Swapping residues in a nanobody against a ThiamineS protein

Our target today is the ThiamineS protein from Dethiobacter alkaliphilus, possibly one domain of it: MSEMQAVEIRCFGKLRRVHDERQWPVPYYYTIKKECSAAELVQMLNLSEEEVEAVFINGNVTALEKGRIKPGDRVGIIPFGTPGAVRLLLGIKQPQKE
Our binder is a nanobody, numbered straight along its chain, and the starting design reads: EVQLVESGGGLVRAGGSLRLSCAASLRTFSEYIIAMGWFRQDPGKEREFVAAITWFGNSTSYPDSVKGRFTISKDNARNAVYLQMNNLKPEDTAVYYCAVLIDDPDVGVSYIYWGQGTQVTVSS

Structure prediction before any mutation:
Amino acid sequence: MSEMQAVEIRCFGKLRRVHDERQWPVPYYYTIKKECSAAELVQMLNLSEEEVEAVFINGNVTALEKGRIKPGDRVGIIPFGTPGAVRLLLGIKQPQKE
Amino acid sequence: EVQLVESGGGLVRAGGSLRLSCAASLRTFSEYIIAMGWFRQDPGKEREFVAAITWFGNSTSYPDSVKGRFTISKDNARNAVYLQMNNLKPEDTAVYYCAVLIDDPDVGVSYIYWGQGTQVTVSS
Repeated sequence: MSEMQAVEIRCFGKLRRVHDERQWPVPYYYTIKKECSAAELVQMLNLSEEEVEAVFINGNVTALEKGRIKPGDRVGIIPFGTPGAVRLLLGIKQPQKE
Repeated sequence: EVQLVESGGGLVRAGGSLRLSCAASLRTFSEYIIAMGWFRQDPGKEREFVAAITWFGNSTSYPDSVKGRFTISKDNARNAVYLQMNNLKPEDTAVYYCAVLIDDPDVGVSYIYWGQGTQVTVSS
């Protein structure tokens, strides 16, 4: 049994500077031992919740306060100010209700 | 750069169906596709969102105007997206544009590539 699985992290838009400043590859693999909230992950990564509009978890966009992240997940960190067409392609402006 | 090859447009009677296809040529960046989708535009009007699908999940989104009639699907191996359009109405007449959102490691998520568009015409 794998001892730990990494979360795959991509910071989007203006938050991409985090990868550059911290010399993180894209994607960056960050180890967590157990499930956490998206807000907890943002805090563990030393990111400001005020700069994050939403998270993209395994292909699903979720508000920061609702997201749950497990070891092995693929996570995108989405800032405020993301262009409209990008938001629509990510599903931010028109959440999936089906 | 990324190139999008669209096909499947044409003329169809109201109530009919069409299936649009779009393939992205990005062999070196295929793991960086975040989402693909479709927009449409009538001359003189703003571009309207039609459908999107996320690349690693199966999350889809549609505006109310097409929900229940249009279905987006994908083929990750071919870097392709499809739009099945059923029960077409004259108001669906437009140029349909494929879009791909790419997370380029050098530039971030701000890259959207657009196709040249394919005409869909629905006659009464």
All the structures and all the binding effects I describe are computed, not measured, and any of them could be wrong.

The first mutant is built on the starting design, which is our first incumbent. p.Ala35Val, p.Gly108Tyr and p.Ser110Leu in the binder: predicted to leave binding to the target about as is. Position 35 is in the first CDR loop, and valine rests on the target's Leu89 just as alanine does. Positions 108 and 110 are in the third loop. Gly108 only grazes the target's Arg16, while Tyr108 lies against Arg16 and Arg17 and hydrogen-bonds to Asp20. Ser110 has no lasting contact, and Leu110 reaches Val86. Against that, the binder's Asp103 loses its salt bridge with the target's Arg10, which may offset the gains. The starting design remains the incumbent.

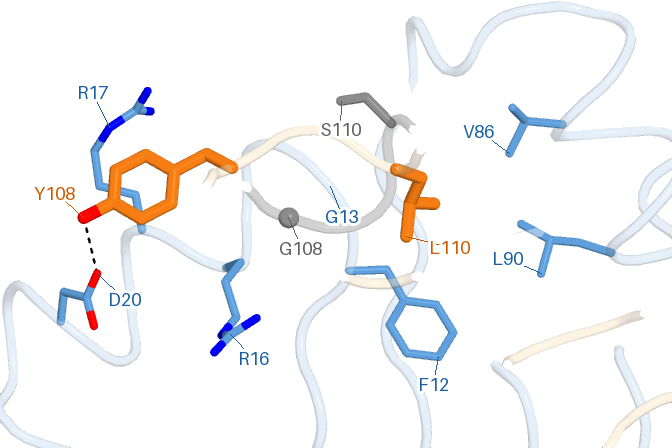
p.Gly108Tyr and p.Ser110Leu, with old side chains in gray, new ones in orange and the target's Phe12, Gly13, Arg16, Arg17, Asp20, Val86 and Leu90 in blue; the old binder is laid onto the new pose. The close-ups each come from a single predicted structure, whose polar contacts are dashed; the text goes by what most predictions agree on, which may be fewer bonds.

The next mutant changes the second and third loops. Once p.Thr54Glu and p.Asp103Tyr are introduced, the predicted interaction between this binder and the target weakens, by a large margin. In the incumbent, Thr54 sits against the target's Phe56 and Gly59, and its side chain hydrogen-bonds to the backbone of Gly59. Asp103 forms salt bridges with Arg10 and Arg16. With the swaps, the model finds no pose it can trust, so there are no new contacts to read. One likely factor is that tyrosine lacks the negative charge that faced those two arginines, but the swaps came together and cannot be separated. The incumbent stays.

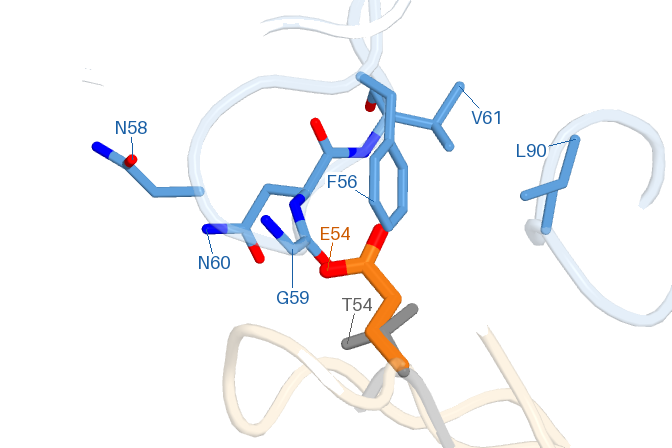
p.Thr54Glu, the mutant laid onto the earlier design's pose, with the target's Phe56, Asn58, Gly59, Asn60, Val61 and Leu90.

Here two familiar swaps return with a new partner in the first loop. Carrying p.Ile34Leu, p.Gly108Tyr and p.Ser110Leu, the binder is, in relation to the incumbent, improved in predicted binding. Ile34 touches the target's Phe12 and Phe56; Leu34 touches Phe12 and Leu90. Tyr108 again covers Arg16 and Arg17, now Asp20 as well, and hydrogen-bonds to Asp20. Leu110 packs against Phe12 and Val86. Tyrosine probably suits this patch because it offers both a broad ring and a polar hydroxyl. Still, the same pair at 108 and 110 made no difference beside p.Ala35Val, so the gain belongs to the set. This mutant becomes the incumbent, with all three swaps carried forward.

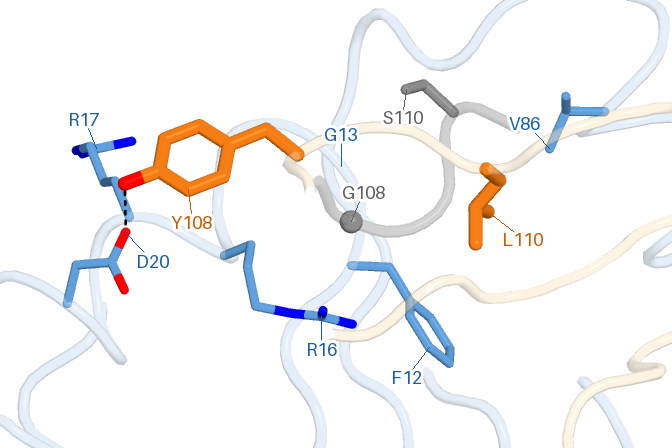
p.Gly108Tyr and p.Ser110Leu, with the target's Phe12, Gly13, Arg16, Arg17, Asp20 and Val86.

Now one swap in the first loop and two in the third. p.Leu34Met, p.Asp106Val and p.Leu110Tyr in the binder: predicted to weaken binding to the target. Met34 keeps leucine's contacts with the target's Phe12 and Leu90. Position 106 has no lasting contact with either residue. Tyr110 actually touches more than Leu110 did, adding Gly13 and Thr82 to Phe12 and Val86. So the contacts don't explain this result, and they remind us that more contact need not mean better predicted binding. The incumbent stays.

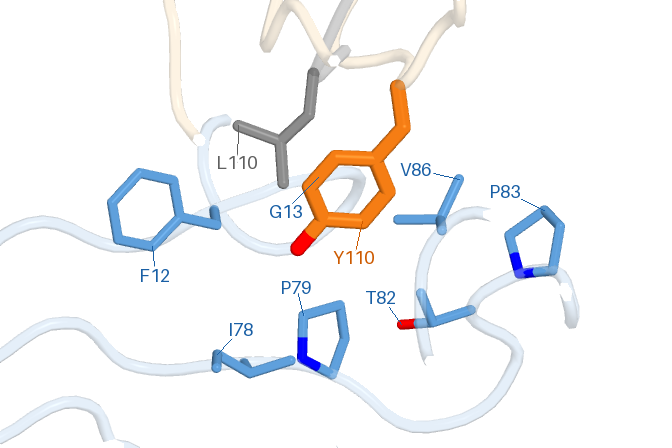
p.Leu110Tyr, with the target's Phe12, Gly13, Ile78, Pro79, Thr82, Pro83 and Val86.

Staying in the third loop, we change two more positions. Once p.Leu101His and p.Val107Thr are introduced, the predicted interaction between this binder and the target weakens greatly. Leu101 nestles among the target's Val86, Leu89 and Leu90, whereas Val107 has only a slight touch on Arg16. The mutant yields no dependable pose. Histidine is more polar than leucine, which probably makes it a poor match for three greasy neighbors, though Val107 changed at the same time. The incumbent stays.

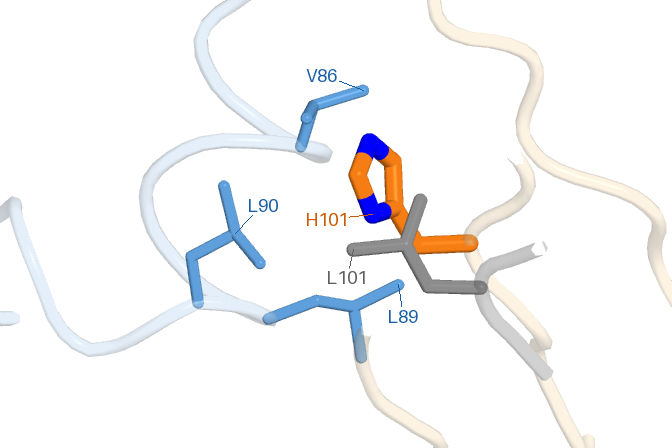
p.Leu101His, with the target's Val86, Leu89 and Leu90.

The next mutant has three swaps, all in the third loop. Carrying p.Pro105Glu, p.Tyr108Glu and p.Ile112Val, the binder is, in relation to the incumbent, impaired in predicted binding. Glu105 lies against the target's Arg16, which Pro105 only brushed. Glu108 gains a salt bridge with Arg17 but gives up tyrosine's hydrogen bond to Asp20. Val112 keeps Val86 and Leu89 and loses Ala85, and Leu34 lets go of Leu90. A plausible cost is that Glu108 now sits near Asp20, and two negative charges repel. The incumbent stays.

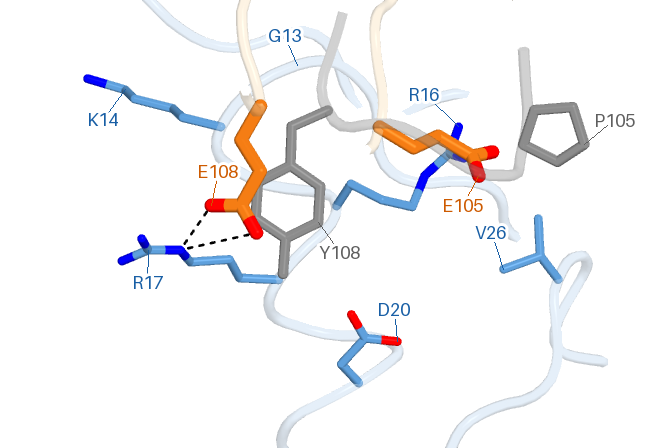
p.Tyr108Glu and p.Pro105Glu, with the target's Gly13, Lys14, Arg16, Arg17, Asp20 and Val26.

Two other third-loop positions come next. p.Ala99Phe and p.Asp106Glu in the binder: predicted to weaken binding to the target, and severely. Ala99 sits on the target's Leu89; Asp106 has no lasting contact. Again the model offers no placement worth trusting. Phenylalanine is far bulkier than alanine, so it may simply not fit against Leu89, but the second swap keeps that from being certain. The incumbent stays.

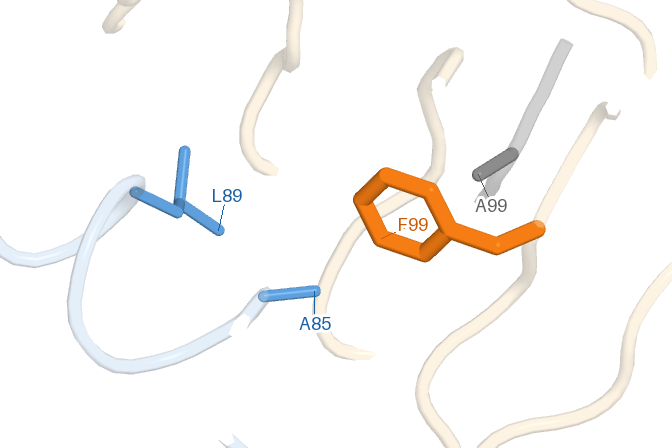
p.Ala99Phe, with the target's Ala85 and Leu89.

Position 106 comes up again, this time with 112. Once p.Asp106Tyr and p.Ile112Leu are introduced, the predicted interaction between this binder and the target persists essentially unaltered. Tyr106, like Asp106, makes no lasting contact. Ile112 touches the target's Ala85, Val86 and Leu89, while Leu112 holds only Val86. Elsewhere, Leu34 loses Leu90 and Leu101 loses Leu89. That looks like a net loss on paper, and the contacts don't tell us why the prediction holds level. The incumbent stays.

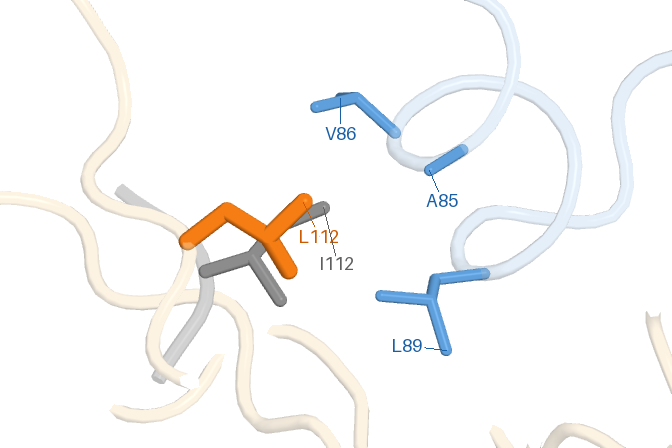
p.Ile112Leu, with the target's Ala85, Val86 and Leu89.

This mutant repeats two earlier swaps and puts a different residue at 108. Carrying p.Pro105Glu, p.Tyr108Gly and p.Ile112Val, the binder is, in relation to the incumbent, impaired in predicted binding. Glu105 now forms a salt bridge with the target's Arg10. Gly108 merely grazes Arg16, so the contacts with Arg17 and Asp20 are gone. Val112 again loses Ala85, and Leu34 again loses Leu90. Glycine has no side chain to replace what tyrosine did, which probably hurts. But p.Pro105Glu and p.Ile112Val were also present with Glu108, so their share of the loss stays open. The incumbent stays.

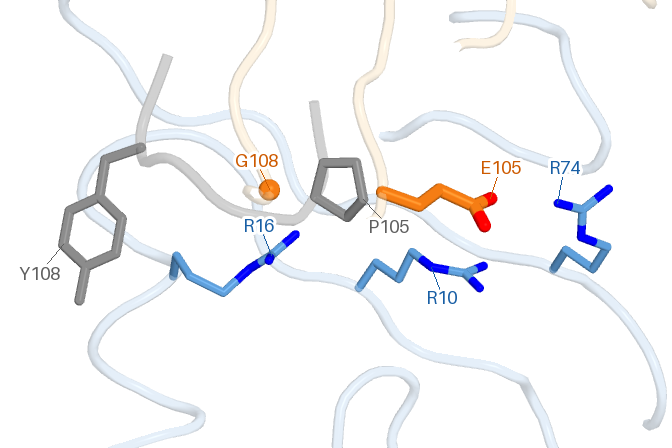
p.Tyr108Gly and p.Pro105Glu, the old binder laid onto the new pose, with the target's Arg10, Arg16 and Arg74.

We move to the second loop, plus one position in the third. p.Phe56Glu and p.Val107Leu in the binder: predicted to strengthen binding to the target. Phe56 has only passing contact with the target's Asn58, Gly59 and Arg74. Glu56 forms a salt bridge with Arg74, and an acid facing an arginine is a natural match. Leu107 has no lasting contact, where Val107 slightly touched Arg16. The salt bridge is the likelier source of the gain, though nothing here tests it alone. This mutant becomes the incumbent, and both swaps are carried forward.

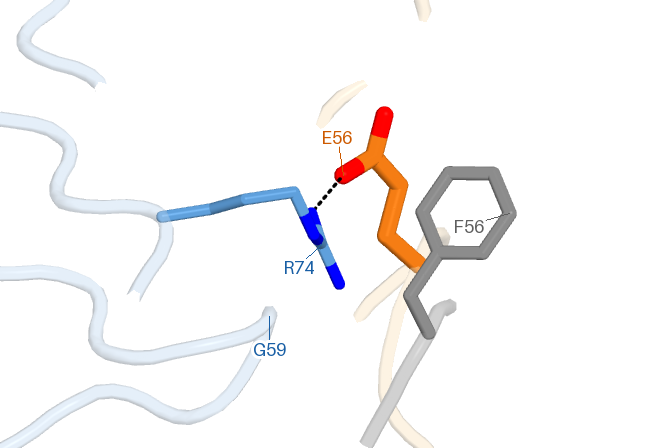
p.Phe56Glu, with the target's Gly59 and Arg74.

Three hydrophobic positions change at once in the next mutant. Once p.Ala35Met, p.Leu101Val and p.Leu110Pro are introduced, the predicted interaction between this binder and the target weakens, again by a wide margin. In the incumbent, Ala35 rests on the target's Leu89, Leu101 on Val86, Leu89 and Leu90, and Leu110 on Val86. The mutant has no reliable pose. Valine is smaller than leucine and may fill the space at 101 less well, but any of the three swaps could be responsible. The incumbent stays.

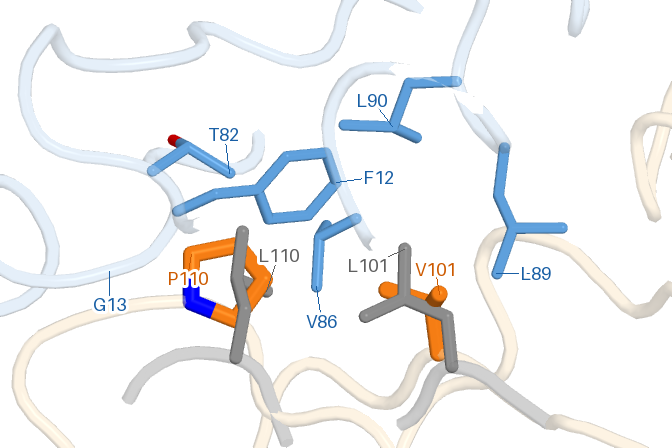
p.Leu110Pro and p.Leu101Val, with the target's Phe12, Gly13, Thr82, Val86, Leu89 and Leu90.

Position 35 returns, paired with the second loop. Carrying p.Ala35Val and p.Ser61Asn, the binder is, in relation to the incumbent, improved in predicted binding. Val35 stays on the target's Leu89. Ser61 only skims Leu88 and Gly91, whereas the Asn61 side chain hydrogen-bonds to the backbone of Leu88. Nearby, the binder's Phe49 gains Leu89, and the backbone of Ser59 hydrogen-bonds to Asn60. There are costs: Glu48 comes near the target's Glu98, a like charge, while Leu34 loses Leu90 and Leu101 loses Leu89. Asparagine's longer polar side chain may account for part of the gain. This mutant becomes the incumbent, and both swaps are carried forward.

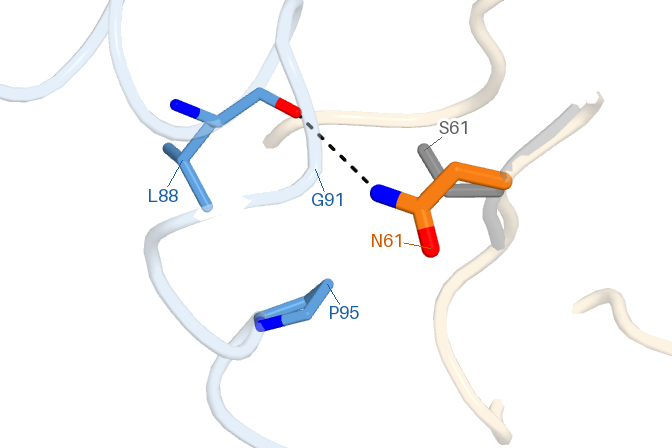
p.Ser61Asn, with the target's Leu88, Gly91 and Pro95.

Next, two third-loop residues that do little at the target's surface. p.Val109Asn and p.Tyr111Thr in the binder: predicted to weaken binding to the target. Position 109 brushes the target's Gly13 before and after, and position 111 has no lasting contact either way. The changes appear elsewhere. Val35 gains Leu90 and Glu48 moves out of Glu98's reach, but Ser59 loses its hydrogen bond to Asn60 and Asn61 loses its own to Leu88. Those two missing hydrogen bonds fit the weaker prediction, although the contacts don't show how the swaps cause them to go. The incumbent stays.

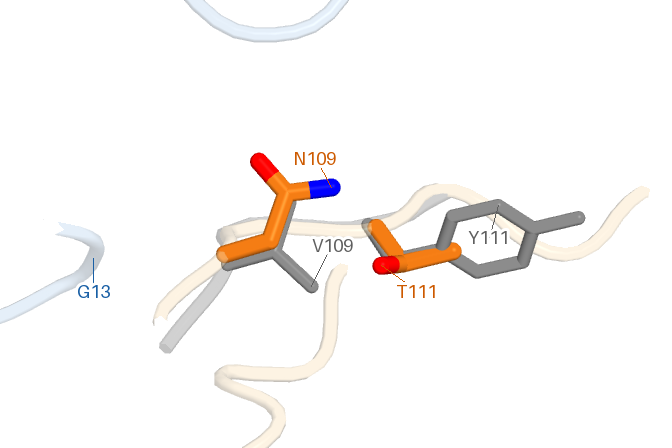
p.Val109Asn and p.Tyr111Thr, with the target's Gly13.

Methionine at 34 is back, with a second swap in the first loop. Once p.Leu34Met and p.Gly37Pro are introduced, the predicted interaction between this binder and the target weakens sharply. Met34 holds the target's Phe12 and Phe56, exactly as Leu34 does. Gly37 lightly touches Leu89, and Pro37 does not. Leu110 picks up Gly13 and Thr82, but Val35 loses Leu89 and the framework residue Pro63 loses Pro95. Proline is much stiffer than glycine and may disturb the loop, though methionine's part isn't isolated. The incumbent stays.

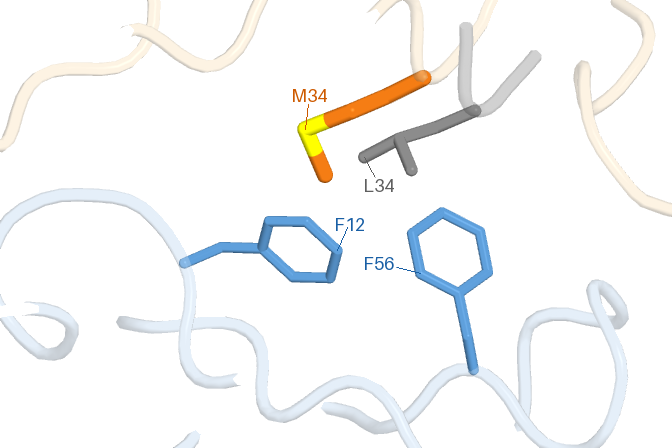
p.Leu34Met, with the target's Phe12 and Phe56.

Back to the third loop, at two positions we have met before. Carrying p.Leu101Tyr and p.Asp103Gly, the binder is, in relation to the incumbent, heavily impaired in predicted binding. Leu101 now touches the target's Val86 and Leu90. Asp103 lies against Phe12, and its side chain hydrogen-bonds to the backbone of Gly13. The mutant gives no trustworthy pose. Glycine has no side chain to make that hydrogen bond, a likely part of the loss, but Leu101 changed too. The incumbent stays.

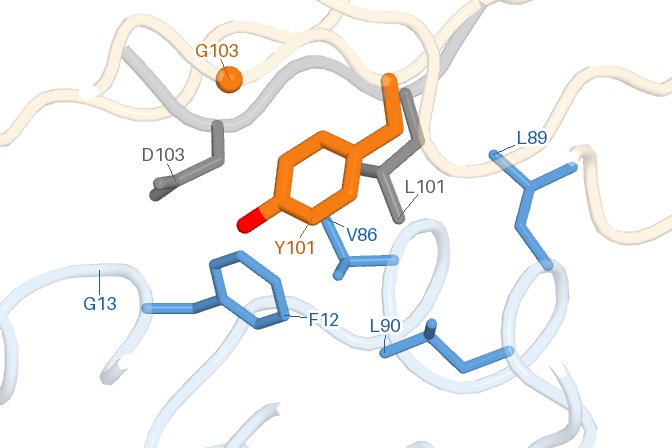
p.Leu101Tyr and p.Asp103Gly, the mutant laid onto the earlier design's pose, with the target's Phe12, Gly13, Val86, Leu89 and Leu90.

Position 103 gets another residue, alongside 35. p.Val35His and p.Asp103Trp in the binder: predicted to weaken binding to the target, by a large margin. The incumbent's Val35 sits on the target's Leu89, and Asp103 has the Phe12 and Gly13 contacts just described. Once more, no pose earns confidence. Histidine is more polar than valine and probably sits less happily against a leucine, but the two swaps can't be told apart. The incumbent stays.

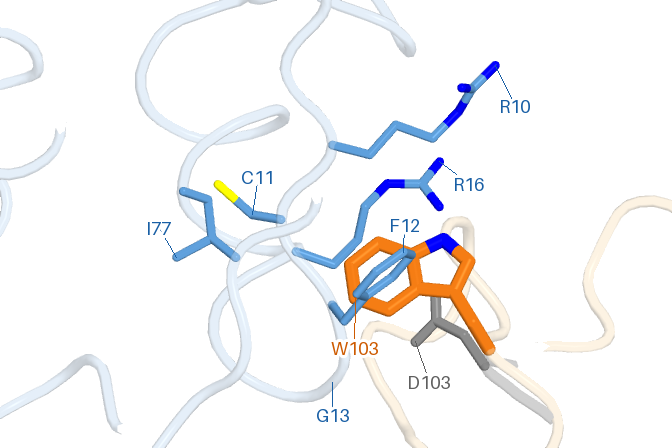
p.Asp103Trp, the mutant laid onto the earlier design's pose, with the target's Arg10, Cys11, Phe12, Gly13, Arg16 and Ile77.

Both swaps now fall in the second loop. Once p.Gly57Thr and p.Asn61Tyr are introduced, the predicted interaction between this binder and the target weakens greatly. Gly57 shares a backbone-to-backbone hydrogen bond with the target's Gly59; Thr57 only leans against that residue. Tyr61 loses asparagine's hydrogen bond to Leu88 and lightly touches Asn60 and Val61. Thr54 also drops its hydrogen bond to Gly59, and Phe49 leaves Pro95. Losing three hydrogen bonds together is a reasonable explanation, without saying which swap matters more. The incumbent stays.

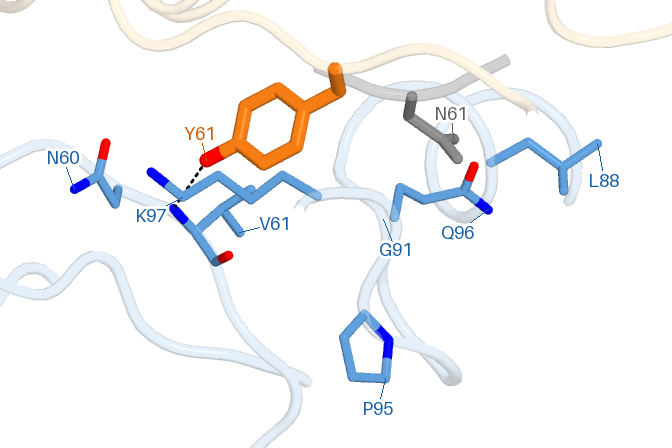
p.Asn61Tyr, with the target's Asn60, Val61, Leu88, Gly91, Pro95, Gln96 and Lys97.

One swap in the first loop joins one in the second. Carrying p.Tyr32Gly and p.Asn58His, the binder is, in relation to the incumbent, about unchanged in predicted binding. Position 32 has no lasting contact with the target before or after. At 58, the backbone hydrogen-bonds to the target's Asn60 with either residue. Since the side chain doesn't make that bond, it is no surprise that it can change. The incumbent stays.

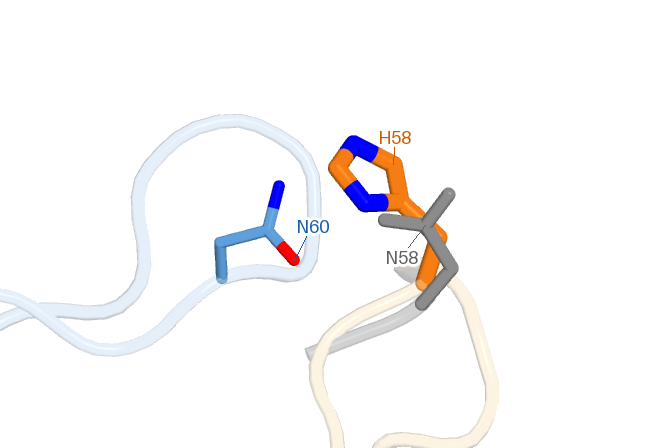
p.Asn58His, with the target's Asn60.

That leaves the mutant that brought in p.Ala35Val and p.Ser61Asn as the best of the series, predicted to bind far better than the starting design. It differs from the start by Leu34, Val35, Glu56, Asn61, Leu107, Tyr108 and Leu110, and it reads: EVQLVESGGGLVRAGGSLRLSCAASLRTFSEYILVMGWFRQDPGKEREFVAAITWEGNSTNYPDSVKGRFTISKDNARNAVYLQMNNLKPEDTAVYYCAVLIDDPDLYVLYIYWGQGTQVTVSS

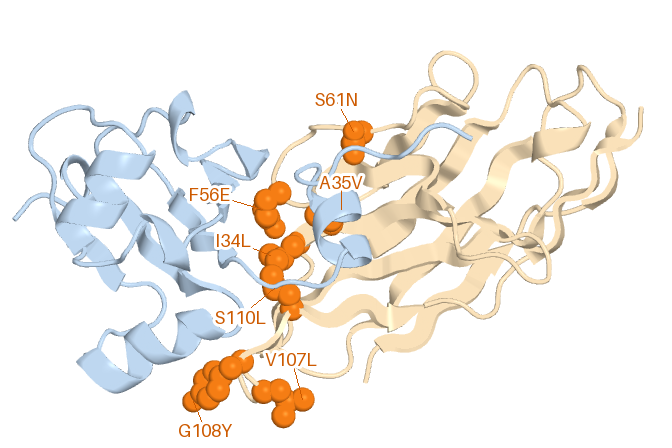
The whole final complex, with the target in pale blue, the binder in pale orange and the side chains that differ from the start as orange spheres.

So what does this target want from a binder? At its greasy patch around Phe12, Val86, Leu89 and Leu90, the predictions favor fitted hydrophobic side chains: leucine at binder positions 34, 101 and 110, a small residue such as alanine or valine at 35, and alanine at 99. Isoleucine at 112 looks sound, and leucine there held level. Histidine, valine and tyrosine at 101 all appeared in mutants that fared far worse, though always with company.

Near the target's arginines, the predictions favor tyrosine at 108, where glutamate and glycine both came with losses, and aspartate at 103, where tyrosine, glycine and tryptophan all did. Glutamate at 56 looks promising opposite Arg74, though its salt bridge is not among the steady contacts of the final design. Charge alone isn't enough: glutamate at 105 found arginine partners in two mutants that still got worse.

Along the second loop, the predictions favor hydrogen bonds to the target's backbone: threonine at 54, glycine at 57 and asparagine at 61. Positions 32 and 58 look more forgiving. What they advise against is bulk or polarity pressed into the greasy patch, an acid close to Asp20, and proline at 37 or 110. Nearly all these swaps traveled in groups, so each lesson is a lead worth testing alone.